Mutations in an antibody Fv modelled against a bacterial response regulatory domain

The target was a bacterial response regulatory domain-containing protein.

Target sequence: MSRKVLIVDDDPSIRTLLDDYLIELDFEILHATDGREGWALYRQHSPDLVIADIFMPEMNGLELTEKIKDSDDPPPVMLISGVPLNQTEIEMQQERADGFLEKPYMFWQMKEMINKLLPETASA

Starting Fv, numbered sequentially along each chain: VH: QVQLQESGPGLVKPSETLSLTCSVSGGSSSSYFWTWIRQPPGKGLEWVGYISQSGNADYNPSLKSRITISVAPSKNHFSLELTSMTAADTAVYYCARFDGELAIGIDYWGQGTLVTVSS VL: DIVMTQSPVSLPVTPGEPASISCNSSQSSLPRYRLLLLDWYLQKPGQSPKLMIYLTSRRAFGVPDRFSGSGSGTDFTLKISRVEAEDVGVYYCMQSFSHPPTFGPGTRVDIK

Predicted starting complex, target first:
């Protein structure tokens, strides 16, 4: 049974690119266009990984992370940022995400982060 | 329209440091990687390294101990330093742009500048 | 590093004829996934390389529709349906799905 990934990003080109990549890794993909939809799909489907852009309409990725991490047995959350974040800024926001990727990023950086966050997919 | 132009010395002595600058005009954005690629005369292309606008860099492992790429945020330019030059480093050096967010590849290239290592 | 190979090394073509160039990635370094991060570049004589195809099959801006790309896994192909005089040069494939990005050795296309 495929593990589920929730992608929360308001850019349709980015969602399409990630869809192509993650399908090749045998994930079931859930798409949300903003944090509010992301929260709704998270509650409905219980994804195994959440990948969210920090800067989104309605509910930003930091707010979404807080809500997810307050739930029982939350999955890993990877945040993607179009703005550079230093370690101090992350700590001041009391960020609870499990990983960060700064835009722009290379595909191999995305793959490396996914393997870090879901290590049992990398047993092969 | 985006334009990239390499500048720097065309001749470097063995063991010295190469320093090149790429000037970027038009189309500046934080979503791009600024990239160096080289081509020894009559041979193929070798990726050297890249840097993002925010200063995140990565390098070809074969060159990593000798290379520094940097970006000047207030000016649209970025630089390459390559230390301990040898004859194997003789090449045309290109600066280029890579769209890392949309994976469009290396869509703009400079004209290239030949760097010759000789005594 | 992923080693990219190309065939043929040299491809003489009469104007108006089709051309086909292969690019293969080393299997010892490539994961089983199709990652679509394979580009094609043309370097015309005396010029810088120019992006022709990205993501295996998408034409870059301004590239004529006589150029097409395809492939999956470790095997990739660039096709030119009708070669024209301005298509002369060396074609390089490049992978960017593994660090570091690597280029193939090139295929020289000559019009005769």
């Amino acid at each position: 049974m495929s593990r589920k990934v929730l992608i929360v990003d308001d850019d349709p080109s980015i969602r399409t690119l990630l869809d192509d990549y993650l399908i090749e890794l045998d994930f079931e993909i859930l798409h949300a266009t903003d944090g509010r939809e992301g929260w709704a799909l998270y509650r409905q489907h219980s994804p195994d990984l959440v990948i969210a852009d920090i800067f989104m309409p309605e509910m930003n990725g930091l707010e979404l992370t807080e809500k997810i991490k307050d739930s029982d047995d939350p999955p890993p959350v990877m945040l993607i940022s179009g703005v550079p974040l230093n370690q101090t800024e992350i700590e001041m926001q009391q960020e609870r995400a499990d990983g960060f990727l700064e835009k722009p990023y290379m595909f191999w950086q995305m793959k490396e982060m996914i393997n870090k966050l879901l290590p049992e997919t990398a047993s092969a | 329209q985006v334009q990239l132009q390499e500048s720097g010395p065309g001749l470097v002595k063995p063991s010295e440091t190469l320093s090149l600058t790429c000037s970027v005009s038009g189309g500046s954005s934080s979503s791009y990687f600024w990239t160096w690629i080289r081509q020894p005369p009559g041979k193929g292309l070798e990726w050297v390294g890249y840097i993002s606008q925010s200063g995140n860099a990565d390098y070809n492992p074969s060159l990593k101990s000798r290379i520094t790429i940097s970006v000047a945020p207030s000016k649209n330019h970025f630089s390459l330093e390559l230390t301990s030059m040898t004859a194997a480093d003789t090449a045309v050096y290109y600066c280029a742009r890579f769209d890392g967010e949309l994976a469009i590849g290396i869509d703009y290239w400079g004209q290239g500048t030949l760097v010759t290592v000789s005594s | 590093d992923i080693v990219m190979t190309q065939s043929p090394v040299s491809l003489p073509v009469t104007p108006g004829e089709p051309a086909s160039i292969s690019c293969n990635s080393s299997q010892s370094s490539l994961p089983r996934y199709r990652l679509l991060l394979l580009d094609w570049y043309l370097q015309k004589p005396g010029q810088s390389p120019k992006l022709m195809i990205y993501l295996t099959s998408r034409r870059a801006f301004g590239v004529p529709d006589r150029f097409s790309g395809s492939g999956s896994g470790t095997d990739f192909t660039l096709k030119i349906s009708r070669v024209e005089a301005e298509d002369v040069g060396v074609y390089y494939c490049m992978q960017s799905f593994s660090h570091p990005p690597t280029f193939g050795p090139g295929t020289r296309v000559d019009i005769k």

All structures, and all effects of mutations on binding, were computed rather than measured.

The first variant carried heavy-chain E101A, which cut an acidic side chain in CDR-H3 back to a methyl group. The starting design could not be placed reliably on the target, so heavy-chain Glu101 had no contacts that could be trusted. Predicted binding was weaker, and the starting design remained the baseline. The alanine variant was not placed reliably either, leaving no structural explanation.

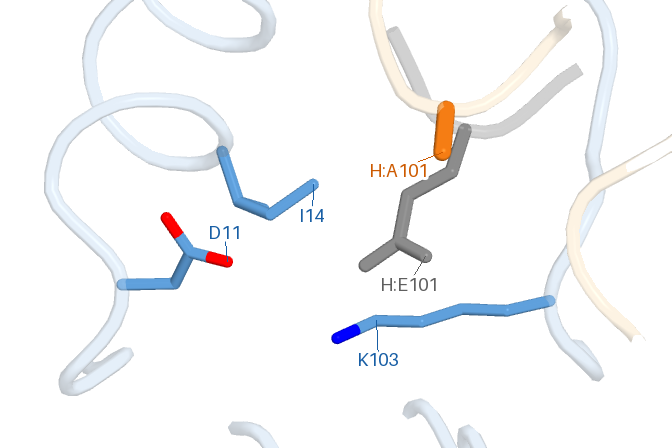
Heavy-chain E101A, with the old side chain in gray, the new one in orange, and target Asp11, Ile14 and Lys103 in blue. The close-ups each come from a single predicted structure, whose polar contacts are dashed; the discussion ignores those that don't recur across predictions.

Light-chain S98E put a longer, negatively charged side chain into CDR-L3, replacing a serine whose contacts were likewise uncertain. This gave stronger predicted binding, and the variant became the baseline. The Fv now took up a defined position, with light-chain Glu98 forming a salt bridge to Lys111 on a target helix. Glutamate offers reach and charge that serine lacks, and the pairing probably helped to settle the loop against that helix.

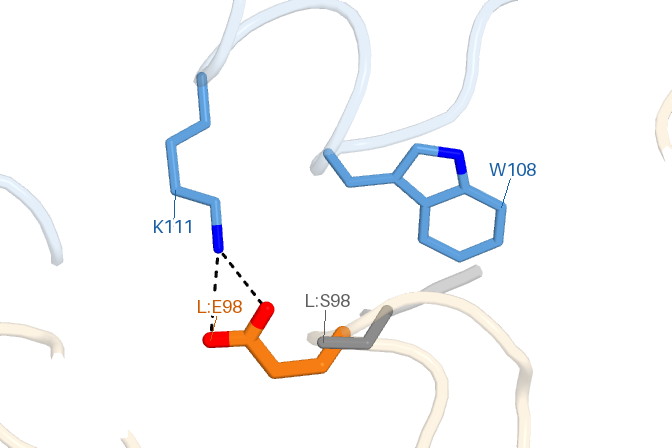
Light-chain S98E with target Trp108 and Lys111.

In CDR-H3, heavy-chain F98D exchanged a phenylalanine that lay against target Met106 for aspartate. Binding was predicted to be weaker, and the phenylalanine was kept. The variant no longer had a dependable placement on the target. Methionine's flexible, nonpolar side chain sits well against an aromatic ring, so a short carboxylate likely removed useful packing while adding a charge that is costly to bury.

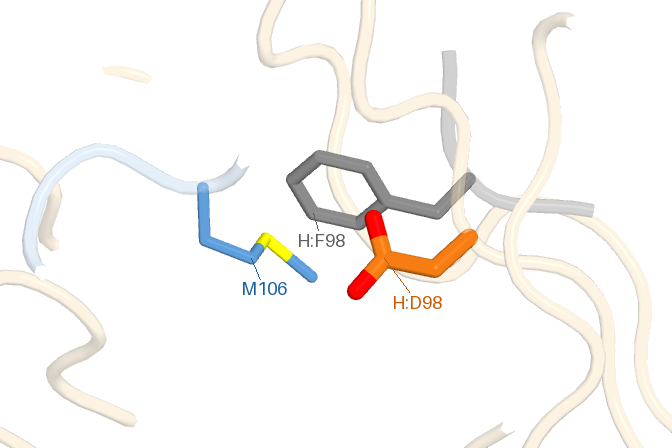
Heavy-chain F98D with target Met106.

Heavy-chain L102T was tested together with light-chain L36I and L37S. In the baseline, heavy-chain Leu102 of CDR-H3 touched target Ser13, while in CDR-L1 light-chain Leu36 met target Asp20 and light-chain Leu37 rested on target Tyr21 and Phe107. The combination weakened predicted binding and was dropped. No reliable arrangement of the complex emerged. Losing nonpolar bulk from two loops at once may have been responsible, but the effect could not be assigned to any one mutation.

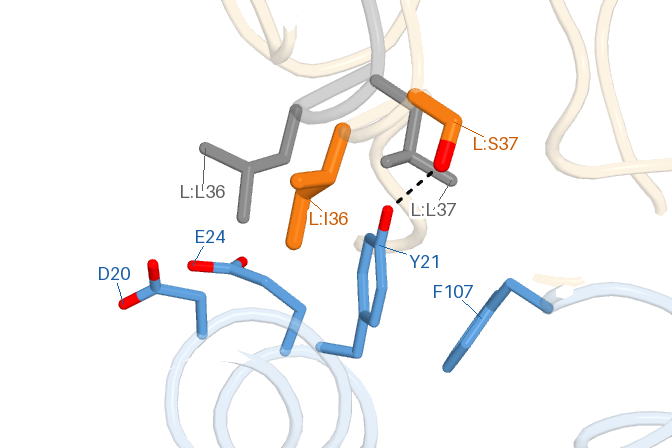
Light-chain L36I and L37S with target Asp20, Tyr21, Glu24 and Phe107.

Heavy-chain F33I altered a CDR-H1 residue whose ring covered the target loop at Pro104, Tyr105 and Met106. Predicted binding came out weaker, so the baseline stood. With isoleucine, the position of the Fv became uncertain. Isoleucine is also hydrophobic, which suggested a problem of shape: a side chain that branches right beside the backbone may fit poorly where the flat ring had lain.

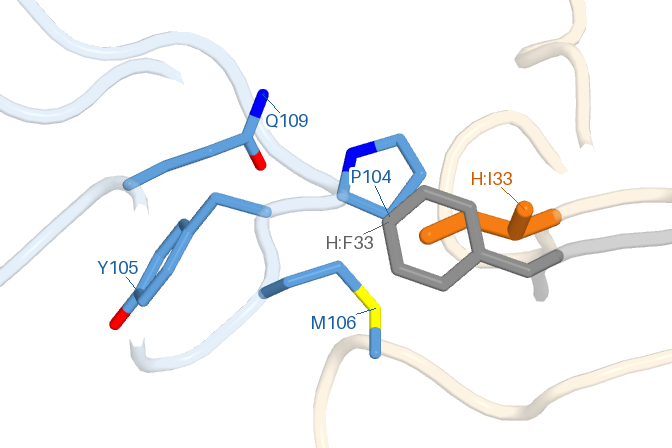
Heavy-chain F33I with target Pro104, Tyr105, Met106 and Gln109.

The next variant, light-chain H99P, replaced a CDR-L3 histidine that leaned on target Trp108. It was predicted to bind more strongly, and the mutation joined light-chain S98E in the baseline. The proline lay against the same tryptophan, so the gain did not come with a new partner. Proline's nonpolar ring often stacks well on an indole, and its restricted backbone may also have steadied the loop.

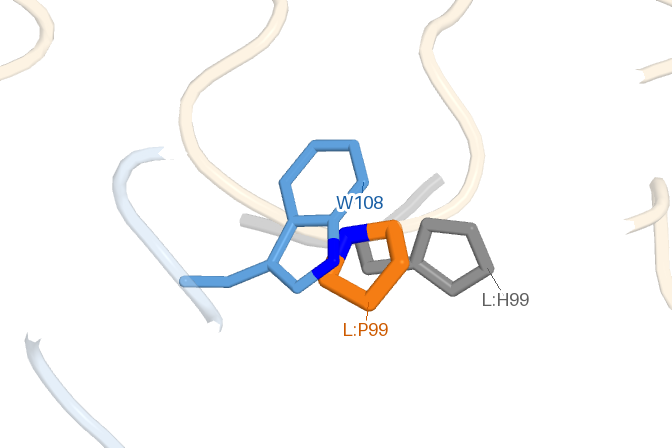
Light-chain H99P with target Trp108.

Heavy-chain S30G removed a CDR-H1 side chain that hydrogen-bonded to the backbone of target Gly82. Predicted binding was essentially unchanged, and the mutation was not carried forward. Glycine made no consistent contact with the target. Elsewhere, heavy-chain Ser31 settled against target Pro104, heavy-chain Glu101 formed a salt bridge with target Lys103, and heavy-chain Leu102 sat more firmly on target Ser13. Either the hydrogen bond was worth little or these contacts made up for it.

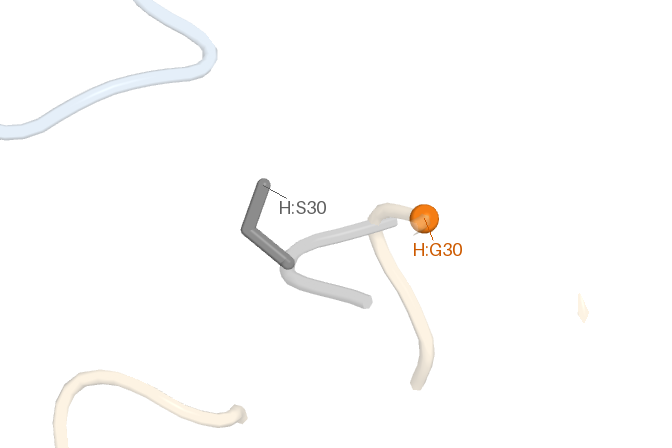
Heavy-chain S30G, with the old binder laid onto the new pose and no target residue near enough to draw.

Another variant combined heavy-chain S54K with light-chain R32K and E98T. Heavy-chain Ser54 in CDR-H2 had touched target Pro84 and hydrogen-bonded to target Glu102. Light-chain Arg32 had only grazed target Glu24, and light-chain Glu98 had held the salt bridge to target Lys111. Together the mutations made predicted binding weaker, and none was retained.

Heavy-chain Lys54 formed a salt bridge with target Glu102 and a hydrogen bond to the backbone of target Lys103, but light-chain Lys32 had no stable partner and light-chain Thr98 scarcely reached target Lys111. Heavy-chain Glu101 paired with target Lys103 and light-chain Phe97 met target Lys111, while heavy-chain Ser30 lost its hydrogen bond. Giving up the light-chain glutamate was a plausible cause, given its earlier benefit, although this variant did not isolate it. New salt bridges elsewhere were no guarantee of a net gain.

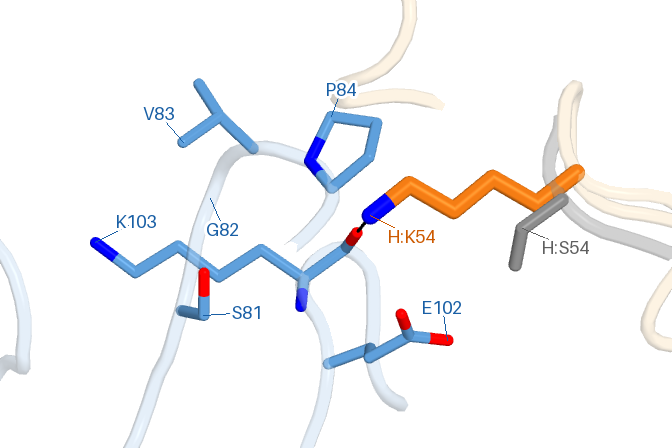
Heavy-chain S54K with target residues including Pro84, Glu102 and Lys103.

Light-chain P99G substituted glycine for the proline that rested on target Trp108. The result was weaker predicted binding, and proline stayed. Glycine made only glancing contact with the tryptophan, and the hydrogen bond from heavy-chain Ser30 to target Gly82 also disappeared. Histidine and proline had each offered the tryptophan a ring, whereas glycine probably left it poorly covered and made the loop more flexible.

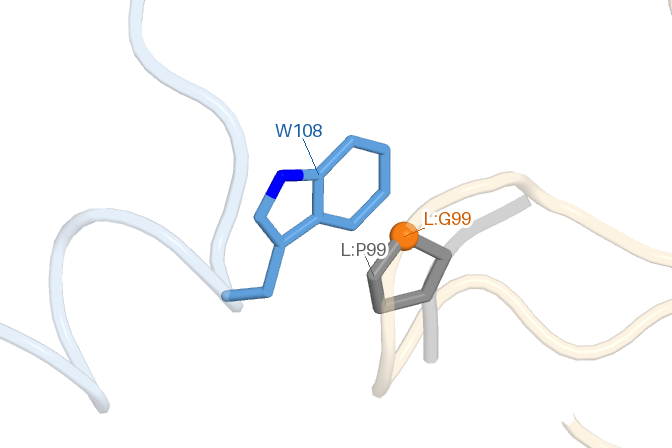
Light-chain P99G with target Trp108.

Heavy-chain L102Y changed a CDR-H3 leucine that, in the current baseline, only brushed target Ser13, Ile14 and Leu17. Predicted binding grew stronger, and this variant became the baseline. The tyrosine pressed against target Asp11, Ser13 and Ile14 and hydrogen-bonded to the aspartate. Beside it, heavy-chain Glu101 gained packing and a salt bridge with target Lys103. A long aromatic side chain tipped with a hydroxyl seemed to suit this partly polar patch, where a target loop runs into a helix.

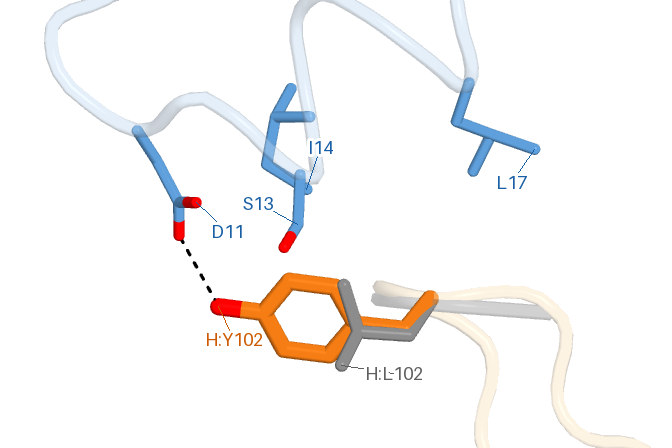
Heavy-chain L102Y with target Asp11, Ser13, Ile14 and Leu17.

In CDR-L3, light-chain S96N enlarged a serine that made faint contact with target Met106 and Trp108. The variant had weaker predicted binding and was set aside. Asparagine touched the same residues just as faintly, so the contacts did not explain the difference.

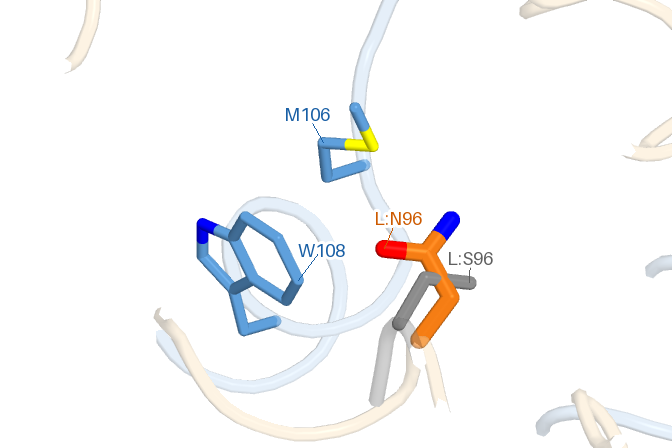
Light-chain S96N with target Met106 and Trp108.

Heavy-chain F33L was then combined with light-chain Y33K and L37A. Heavy-chain Phe33 had covered target Pro104, Tyr105 and Met106, light-chain Tyr33 had lain against target Leu25 and Lys111, and light-chain Leu37 against target Tyr21 and Phe107. Predicted binding stayed about level, and the baseline was kept.

Heavy-chain Leu33 still reached target Pro104 and Met106, while neither new light-chain residue held a steady contact and heavy-chain Ser30 lost its hydrogen bond. Other parts of CDR-L1 may have compensated: light-chain Ser29 hydrogen-bonded to target Lys111, and light-chain Leu30 and Pro31 met target Tyr21 and Leu25, respectively. Leucine branches farther from the backbone than isoleucine and may be the closer stand-in for phenylalanine, though the accompanying mutations blurred that comparison.

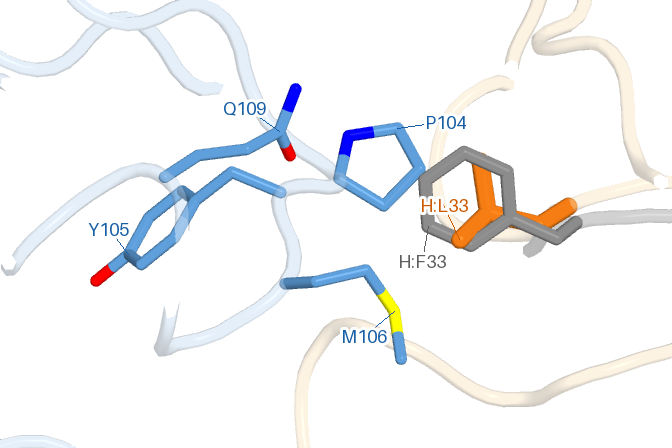
Heavy-chain F33L with target Pro104, Tyr105, Met106 and Gln109.

Heavy-chain S30L placed a nonpolar side chain where serine had hydrogen-bonded to the backbone of target Gly82. There was no clear change in predicted binding, so serine remained. The leucine rested on target Pro84, while packing was lost between heavy-chain Glu101 and target Lys103 and between heavy-chain Tyr102 and target Asp11. Since both glycine and leucine were tolerated, the serine's hydrogen bond appeared dispensable.

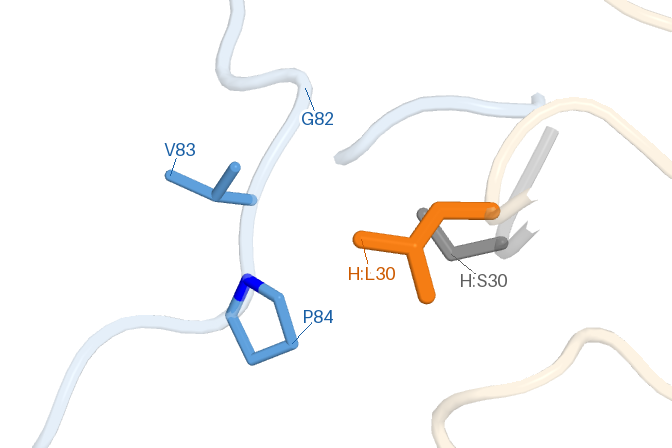
Heavy-chain S30L with target Gly82, Val83 and Pro84.

Heavy-chain G100A and E101T were introduced along with light-chain L37H. Heavy-chain Gly100 had skimmed target Pro104 and Tyr105. Heavy-chain Glu101 had contacted target Ile14 and formed a salt bridge with target Lys103, but also sat near the like charge of target Asp11. Light-chain Leu37 had rested on target Tyr21 and Phe107. Predicted binding was stronger, and all three mutations entered the baseline.

Heavy-chain Ala100 lightly touched target Tyr105, and heavy-chain Thr101 just reached target Ile14 and Leu17. Light-chain His37 kept the contact with target Phe107, and the backbone of light-chain Phe97 gained a hydrogen bond to target Lys111. Relief of repulsion from target Asp11 may have outweighed the lost salt bridge. However, heavy-chain E101A had also removed that charge and fared worse in the starting design, so any benefit may depend on threonine or on the surrounding mutations. None of the three could be credited alone.

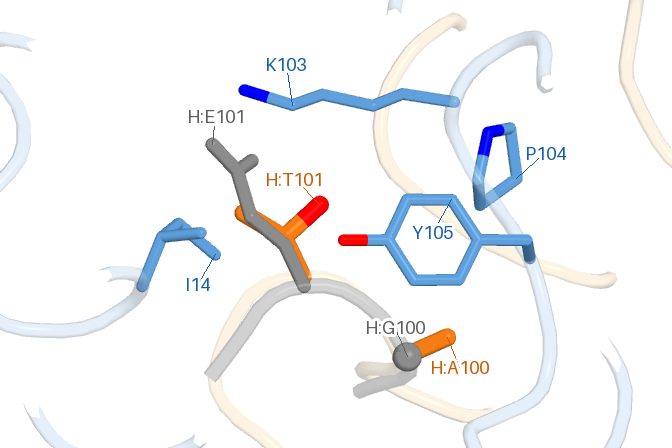
Heavy-chain E101T and G100A with target Ile14, Lys103, Pro104 and Tyr105.

That variant was the best overall, carrying heavy-chain G100A, E101T and L102Y and light-chain L37H, S98E and H99P. Its predicted binding was far stronger than that of the starting design, and its interface was modelled with moderate confidence.

Final Fv: VH: QVQLQESGPGLVKPSETLSLTCSVSGGSSSSYFWTWIRQPPGKGLEWVGYISQSGNADYNPSLKSRITISVAPSKNHFSLELTSMTAADTAVYYCARFDATYAIGIDYWGQGTLVTVSS VL: DIVMTQSPVSLPVTPGEPASISCNSSQSSLPRYRLLHLDWYLQKPGQSPKLMIYLTSRRAFGVPDRFSGSGSGTDFTLKISRVEAEDVGVYYCMQSFEPPPTFGPGTRVDIK

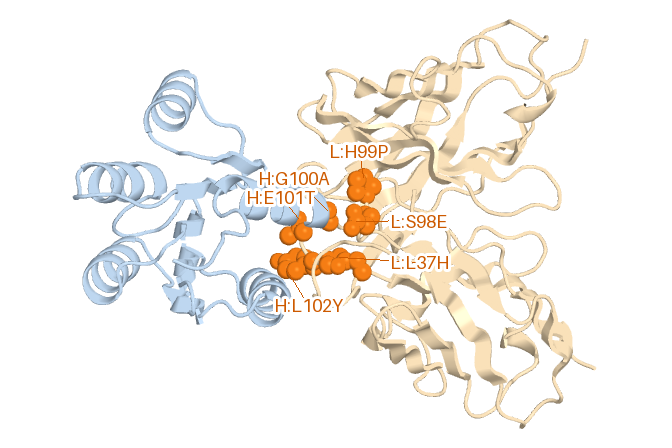
The final complex, with the target in pale blue, the binder in pale orange, and side chains that differ from the start as orange spheres.

Overall, the predictions favored rings against the target's nonpolar stretch from Pro104 to Trp108. Heavy-chain Phe33, Tyr50 and Phe98 gathered around target Met106, light-chain His37 met target Phe107, and light-chain Pro99 and Pro101 lay against target Trp108. Near target Asp11 and Ser13 they favored tyrosine at heavy-chain position 102, while the nonpolar heavy-chain Ala103 and light-chain Leu55 covered target Leu17.

Polar contacts completed the modelled interface. Light-chain Arg32 and Arg34 paired with target Asp26 and Glu24, respectively, heavy-chain Ser54 hydrogen-bonded to target Glu102, and the backbone of light-chain Phe97 engaged target Lys111. Glutamate was favored at light-chain position 98, although its salt bridge was not among the final model's contacts. Heavy-chain position 30 was permissive. The predictions disfavored aspartate at heavy-chain position 98, isoleucine at heavy-chain position 33, glycine at light-chain position 99 and asparagine at light-chain position 96, all of which faced target Met106 or Trp108.